The starting design is a 68-residue helical minibinder, modelled against a putative isochorismatase from Pseudomonadota. Its second and third helices and nearby loops lie across a mostly helical patch of the target.

Target sequence: MLLTAAQSGLLIVDVQEKLAPVMSEPRRVLQNCGLLLRAAARLGVPALVSEQYPRGIGPTVVDLRQWIGPEAIAEKIHFSCADEPALLERLGAWNRPQLVVAGIEAHICVLQTALGLAARGFRPFVVADACASRQPSSEALAMDRLRQAGVAVVSTEMVLFEWLNRAGTPEFKELSPLIR

Starting design: MKVTLEEFLKAYARLLAEEAARHKREGIKTPPDALEIFEAALAEVGADDSERWRLHRVMSKEAEKHLN

Computed backbone of the complex, before any changes:
Amino acid sequence: MLLTAAQSGLLIVDVQEKLAPVMSEPRRVLQNCGLLLRAAARLGVPALVSEQYPRGIGPTVVDLRQWIGPEAIAEKIHFSCADEPALLERLGAWNRPQLVVAGIEAHICVLQTALGLAARGFRPFVVADACASRQPSSEALAMDRLRQAGVAVVSTEMVLFEWLNRAGTPEFKELSPLIR
Amino acid sequence: MKVTLEEFLKAYARLLAEEAARHKREGIKTPPDALEIFEAALAEVGADDSERWRLHRVMSKEAEKHLN
Repeated sequence: MLLTAAQSGLLIVDVQEKLAPVMSEPRRVLQNCGLLLRAAARLGVPALVSEQYPRGIGPTVVDLRQWIGPEAIAEKIHFSCADEPALLERLGAWNRPQLVVAGIEAHICVLQTALGLAARGFRPFVVADACASRQPSSEALAMDRLRQAGVAVVSTEMVLFEWLNRAGTPEFKELSPLIR
Repeated sequence: MKVTLEEFLKAYARLLAEEAARHKREGIKTPPDALEIFEAALAEVGADDSERWRLHRVMSKEAEKHLN
């Protein structure tokens, strides 16, 4: 099934100051998560950004915080956002069955969140090129496991073009130059 | 390595101000992208990859002054 902006919510997982620099491709995660947040804001897709124990791991990187308000950031202690009651309640309140998921680490918090959301009746779409792990092999294993479980694995560009739906709109003119 | 924090912050602040002025002149309503400004500042001062995340932390503190 294709994504639509009207049916989607965006969840960015744990892209924090002490985690992002040690990922195998940290620039890619920052660029693509930022692009997803900018697109979501422009297209009316609600967004939530999770933080794992930020007192120890630091806050969400400024590269992403620049695109969202502080109310969109939420703390957790569980690896899965789906196991954090306050986060799950907020996600459910959107009434958005398509949940676009990106962030760190692909094989831990992202994987567990996507599988946990699927088990709760959401339809997760994991954005592979907006996820990272410390090792590329861990990323590959995470994506293989997600595919085997029937979770959609997509790219940032797939998400943005599906949300945009057609060329020639004001939104397309504003967002398409960012998608190189 | 030989790039001082002062050199980096001076480049970052100037590049940010120039981009903000361009956004105003051209009617661009979003703020300047801190990541793009950071990459431009690194290139201008000649910082290598070993200094990237140290300077990113420095940029993060400076950028927070401009988010609000």

The binder's L35 and W53 cover a largely nonpolar area around the target's L30, and its H56 hydrogen-bonds to target D63. Further along, binder M59, S60, A63 and L67 gather around target V62. Salt bridges join the binder's D33, E39, R57 and E64 to the target's R38, R27, E17 and R65, respectively.

All structures and outcomes here are computed, with each mutation's effect judged from a predicted interface and never measured. Mutations are in the binder, and each design is made from and compared with the best so far, called the reference.

What happens with L35->Y + R52->M + L67->E? The design is far less likely to bind, by the model, and has no reliable placement. In the reference, L35 fits against target L30, Q31 and D63, R52 lies beside target R27, and L67 covers target V62 and Q66. Tyrosine may crowd the first site, and glutamate puts charge on a nonpolar contact, but the effects cannot be separated.

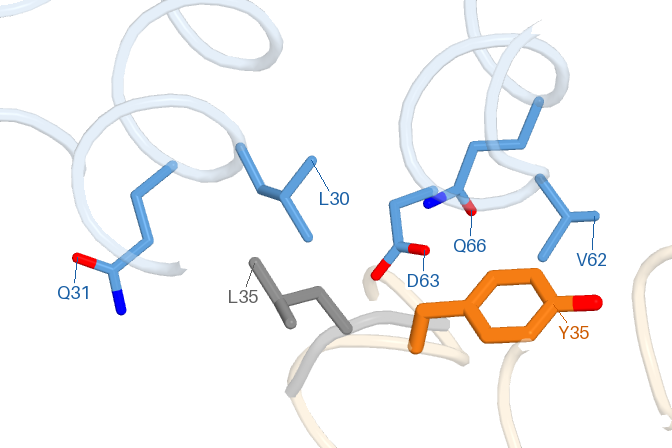
L35->Y with target L30, Q31, V62, D63 and Q66; in close-ups the old side chain is gray, the new one orange and target residues blue. Dashes in these pictures mark polar contacts in a single prediction; only those that persist from model to model count as bonds in the text.

How does P32->K + M59->K + E64->D fare? It is predicted to weaken binding greatly, leaving the binder's position uncertain. P32 only grazes target Q66, whereas M59 rests on target V62 and E64 pairs with target R65. Lysine may suit the valine poorly, and the shorter aspartate may not reach the arginine.

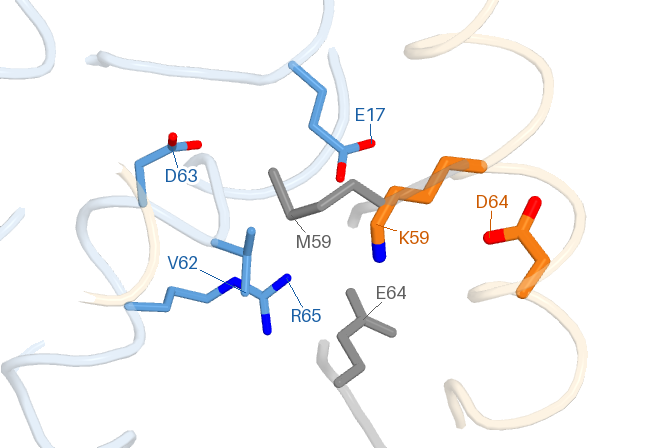
M59->K + E64->D laid onto the reference pose, with target E17, V62, D63 and R65.

What does A34->L + H56->F do? By the model, binding becomes much less likely, and no dependable complex emerges. A34 hydrogen-bonds to target Q66 through its backbone, which leucine could also do. H56 hydrogen-bonds to target D63, a role that phenylalanine's nonpolar ring cannot fill.

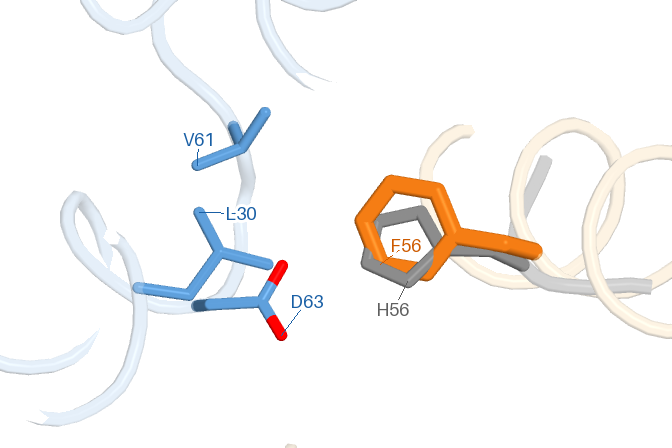
H56->F laid onto the reference pose, with target L30, V61 and D63.

What follows from P31->M + H56->K + R57->E? Predicted binding is far weaker, again without a settled pose. The mutations remove P31 from against target W67, replace the histidine at target D63, and turn the salt-bridge partner of target E17 into a like charge. Any of these could contribute, so the starting design remains the reference.

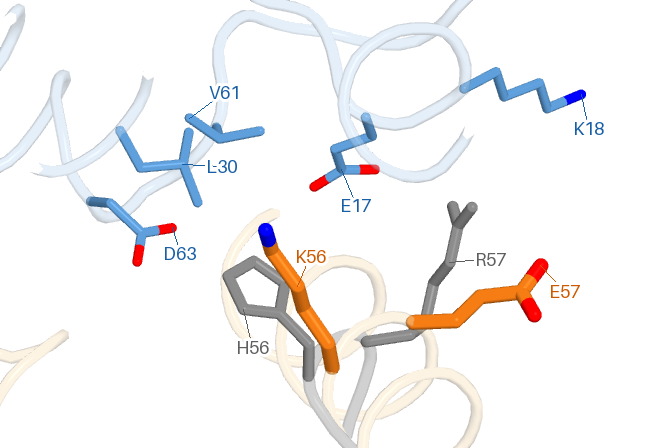
H56->K + R57->E laid onto the reference pose, with target E17, K18, L30, V61 and D63.

What about A34->L alone? This design is far more likely to bind, by the model, and becomes the reference. Leucine, at the start of helix 2, keeps the backbone hydrogen bond to target Q66 and adds side-chain contact with it. Binder P32 gains a backbone hydrogen bond to Q66, while binder D33 loses its bond there. The larger side chain probably seats this segment more snugly. The result also points to H56->F as the trouble in the earlier pair.

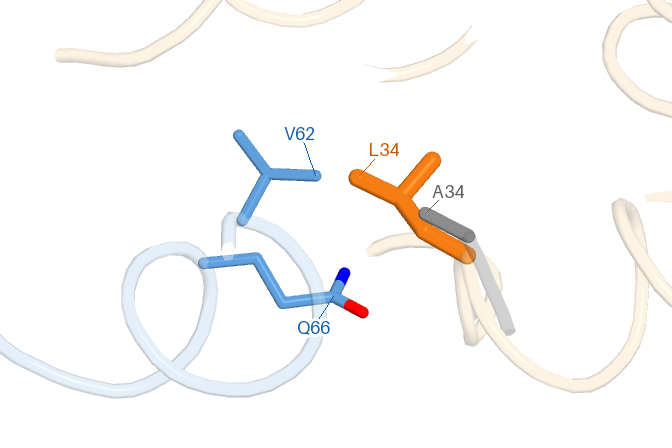
A34->L with target V62 and Q66.

How does A20->V + I37->V + R52->Y compare? It is predicted to strengthen binding, and all three mutations are carried forward. Positions 20 and 37 have no lasting contact with the target before or after. At 52, a positive charge beside target R27 gives way to a ring lying against it, and binder D49 now forms a salt bridge with R27. Relief of repulsion is a plausible reason, though R52->Y is not tested alone.

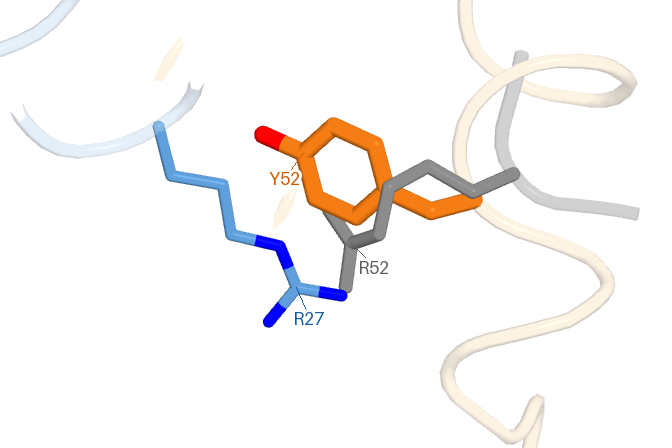
R52->Y with target R27.

What is the effect of Y52->F? Predicted binding is essentially unchanged, so tyrosine stays. Phenylalanine lies against target R27 just as tyrosine does, and binder W53 picks up contact with target A20. The hydroxyl therefore seems dispensable.

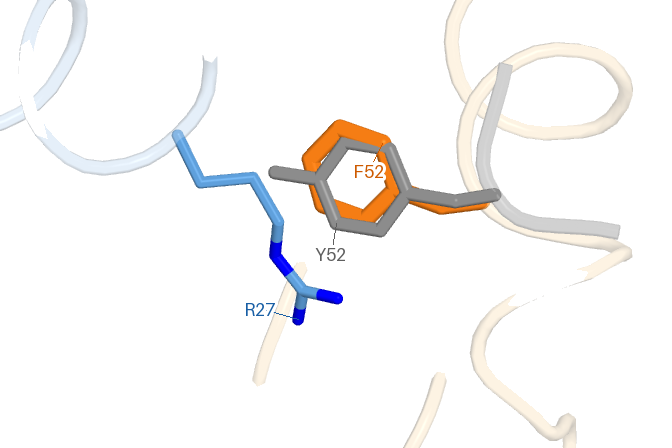
Y52->F with target R27.

Where does P32->R lead? The model makes this design much less likely to bind, and it is dropped. The loop's backbone hydrogen bond from position 32 to target Q66 disappears, and arginine only brushes Q66 and W67. Binder D33 regains its bond to Q66, but binder L35 loses contact with target L30 and D63. Proline's rigidity may hold the loop in a shape that also positions helix 2.

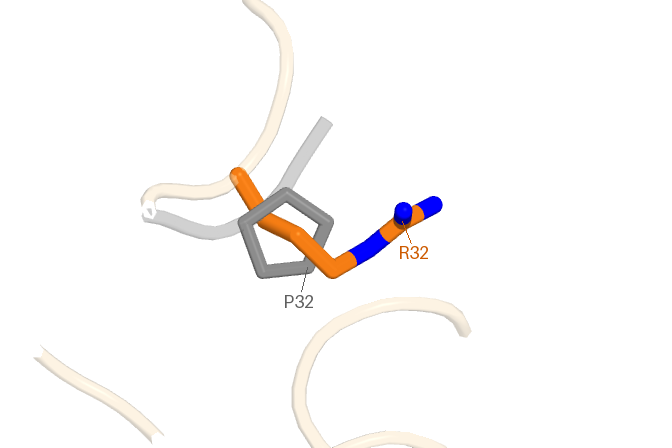
P32->R, with no target residue near enough to be drawn.

What does L67->F bring? The design is about as likely to bind as the reference, by the model, and leucine is kept. Both side chains, near the binder's C-terminus, touch target V62, R65 and Q66. There appears to be room for a ring but no reward for it.

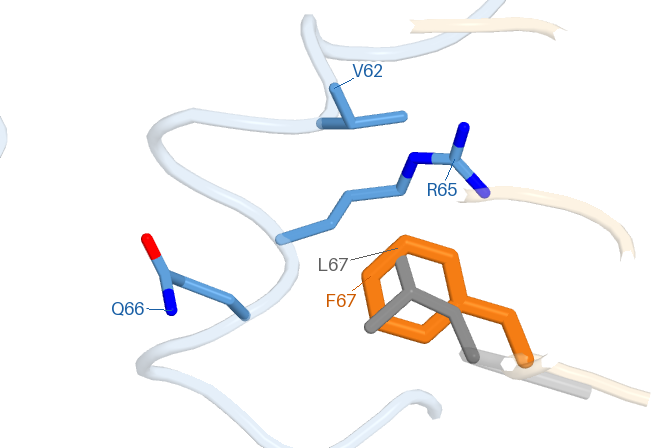
L67->F with target V62, R65 and Q66.

How does M59->Q + E64->D + L67->V turn out? A large weakening of binding is predicted, with no trustworthy placement, and the reference stands. All three original side chains touch target V62, and E64 and L67 also reach target R65. Making one more polar and shortening the others may erode that cluster, though no single mutation can be blamed.

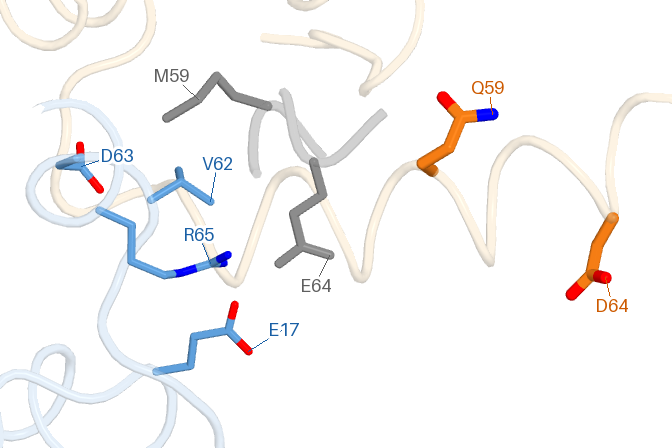
M59->Q + E64->D laid onto the reference pose, with target E17, V62, D63 and R65.

What comes of L5->N + E51->Q? The pair is predicted to strengthen binding, and this design becomes the reference. Position 5 in helix 1 and position 51 in helix 3 make no persistent contact with the target in either form, so the contacts do not explain the gain.

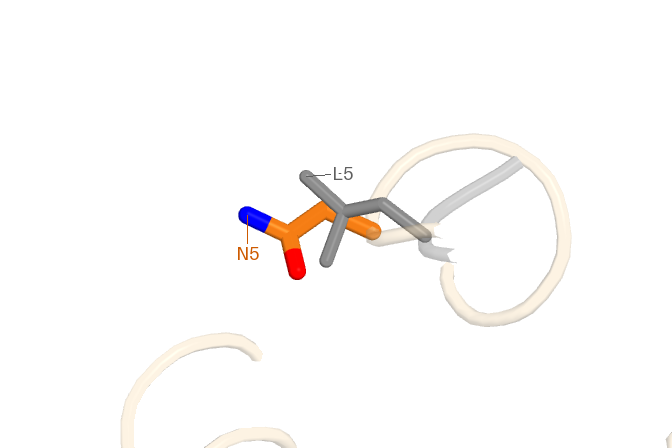
L5->N, with no target residue near enough to be drawn.

What happens with M59->F? Binding is far less likely, by the model, so methionine stays. Methionine rests on target V62, whereas phenylalanine finds no stable contact. Binder E64 also loses its hold on V62, and a new hydrogen bond from binder K24 to the backbone of target I68 does not compensate. Being hydrophobic is apparently not enough here, and methionine's slim, flexible shape may be what fits.

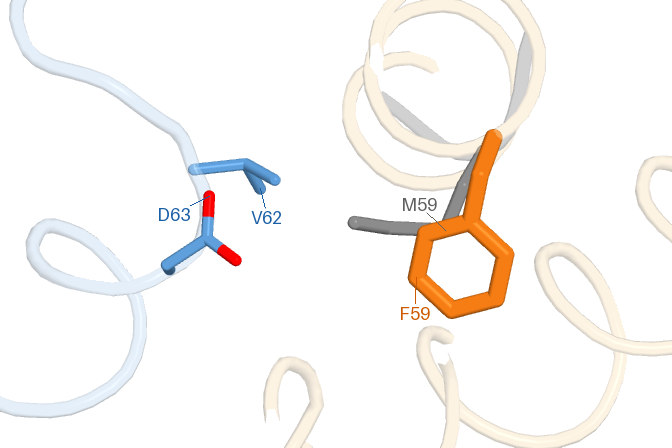
M59->F with target V62 and D63.

What does L67->F do in the current reference? Once more, it is predicted to leave binding about the same and is not adopted. The ring touches the same target residues as leucine: V62, R65 and Q66.

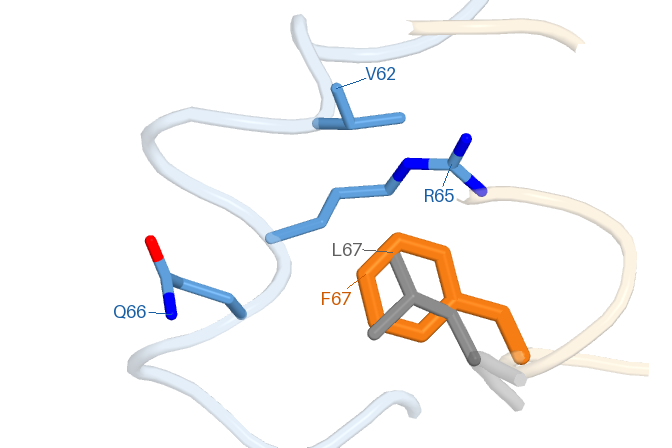
L67->F with target V62, R65 and Q66.

How does D49->E compare? The likelihood of binding hardly moves, by the model, and aspartate is retained. Either acid forms the salt bridge with target R27, perhaps because the arginine is flexible enough to meet both lengths. Binder L67 loses contact with target Q66 at no evident cost.

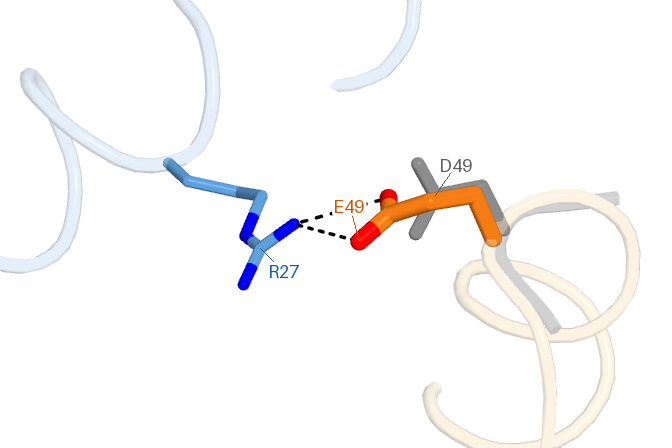
D49->E with target R27.

What results from A11->T + Y12->F + L34->F? No clear change in binding is predicted, and the reference stays. Positions 11 and 12 in helix 1 still make no regular contact with the target. F34 keeps leucine's backbone hydrogen bond and contact with target Q66 and also reaches V62, while binder E64 stops nestling against target V62 and R65. These shifts may offset each other.

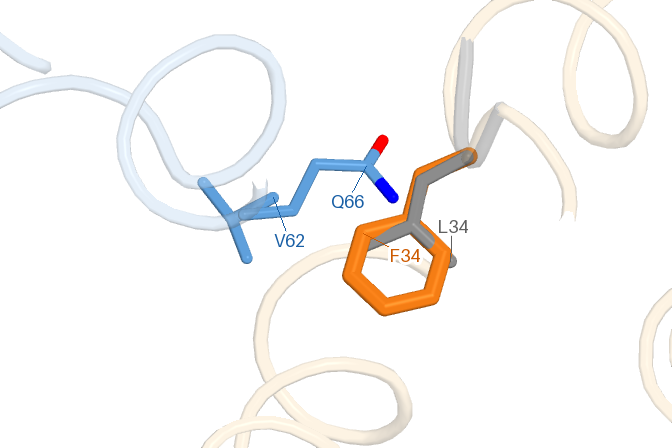
L34->F with target V62 and Q66.

What about R57->F + L67->I? By the model, this design is about level with the reference, and neither mutation is kept. R57 has by now lost its steady contact with target E17, and phenylalanine only skims that residue, while binder K61 forms a salt bridge to it. Isoleucine keeps leucine's contacts with target V62 and R65 but not Q66.

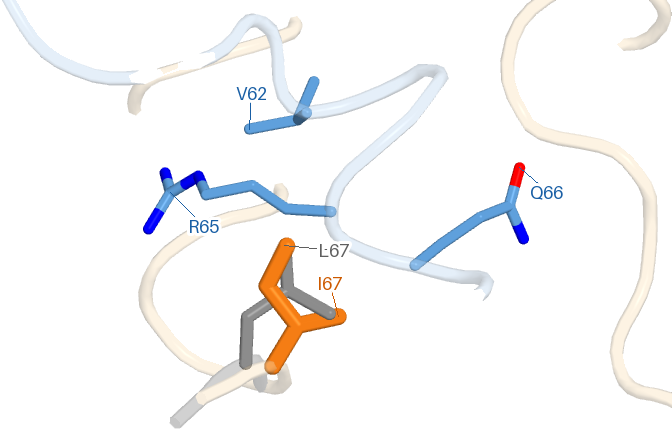
L67->I with target V62, R65 and Q66.

The best design overall carries L5->N + A20->V + A34->L + I37->V + E51->Q + R52->Y. By the model, it is far more likely to bind than the starting design, and its interface is confidently predicted.

Final design: MKVTNEEFLKAYARLLAEEVARHKREGIKTPPDLLEVFEAALAEVGADDSQYWRLHRVMSKEAEKHLN

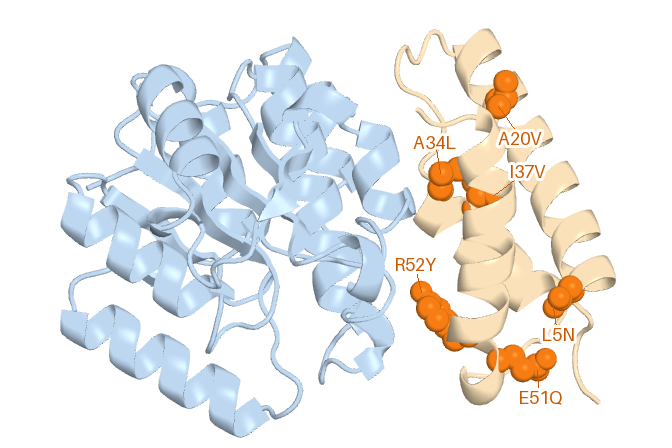
The whole final complex, with the target pale blue, the binder pale orange and side chains that differ from the start as orange spheres.

Against this target, the predictions favor a binder that closely covers target Q66 and V62. That means proline at binder position 32, a large hydrophobic residue such as leucine at 34, methionine at 59, and leucine or a similar nonpolar side chain at 67. Beside target R27, they favor an aromatic ring at 52 and either acid at 49.

The best design also keeps L35 and W53 over target L30, H56 bonded to target D63, and D33 and E64 paired with target R38 and R65. None of these is mutated alone, so their individual importance is less certain. The predictions argue most directly against arginine at 32 and phenylalanine at 59. Less directly, they discourage phenylalanine at 56, a positive charge facing target R27, and shortening or adding polarity to several side chains around target V62 at once.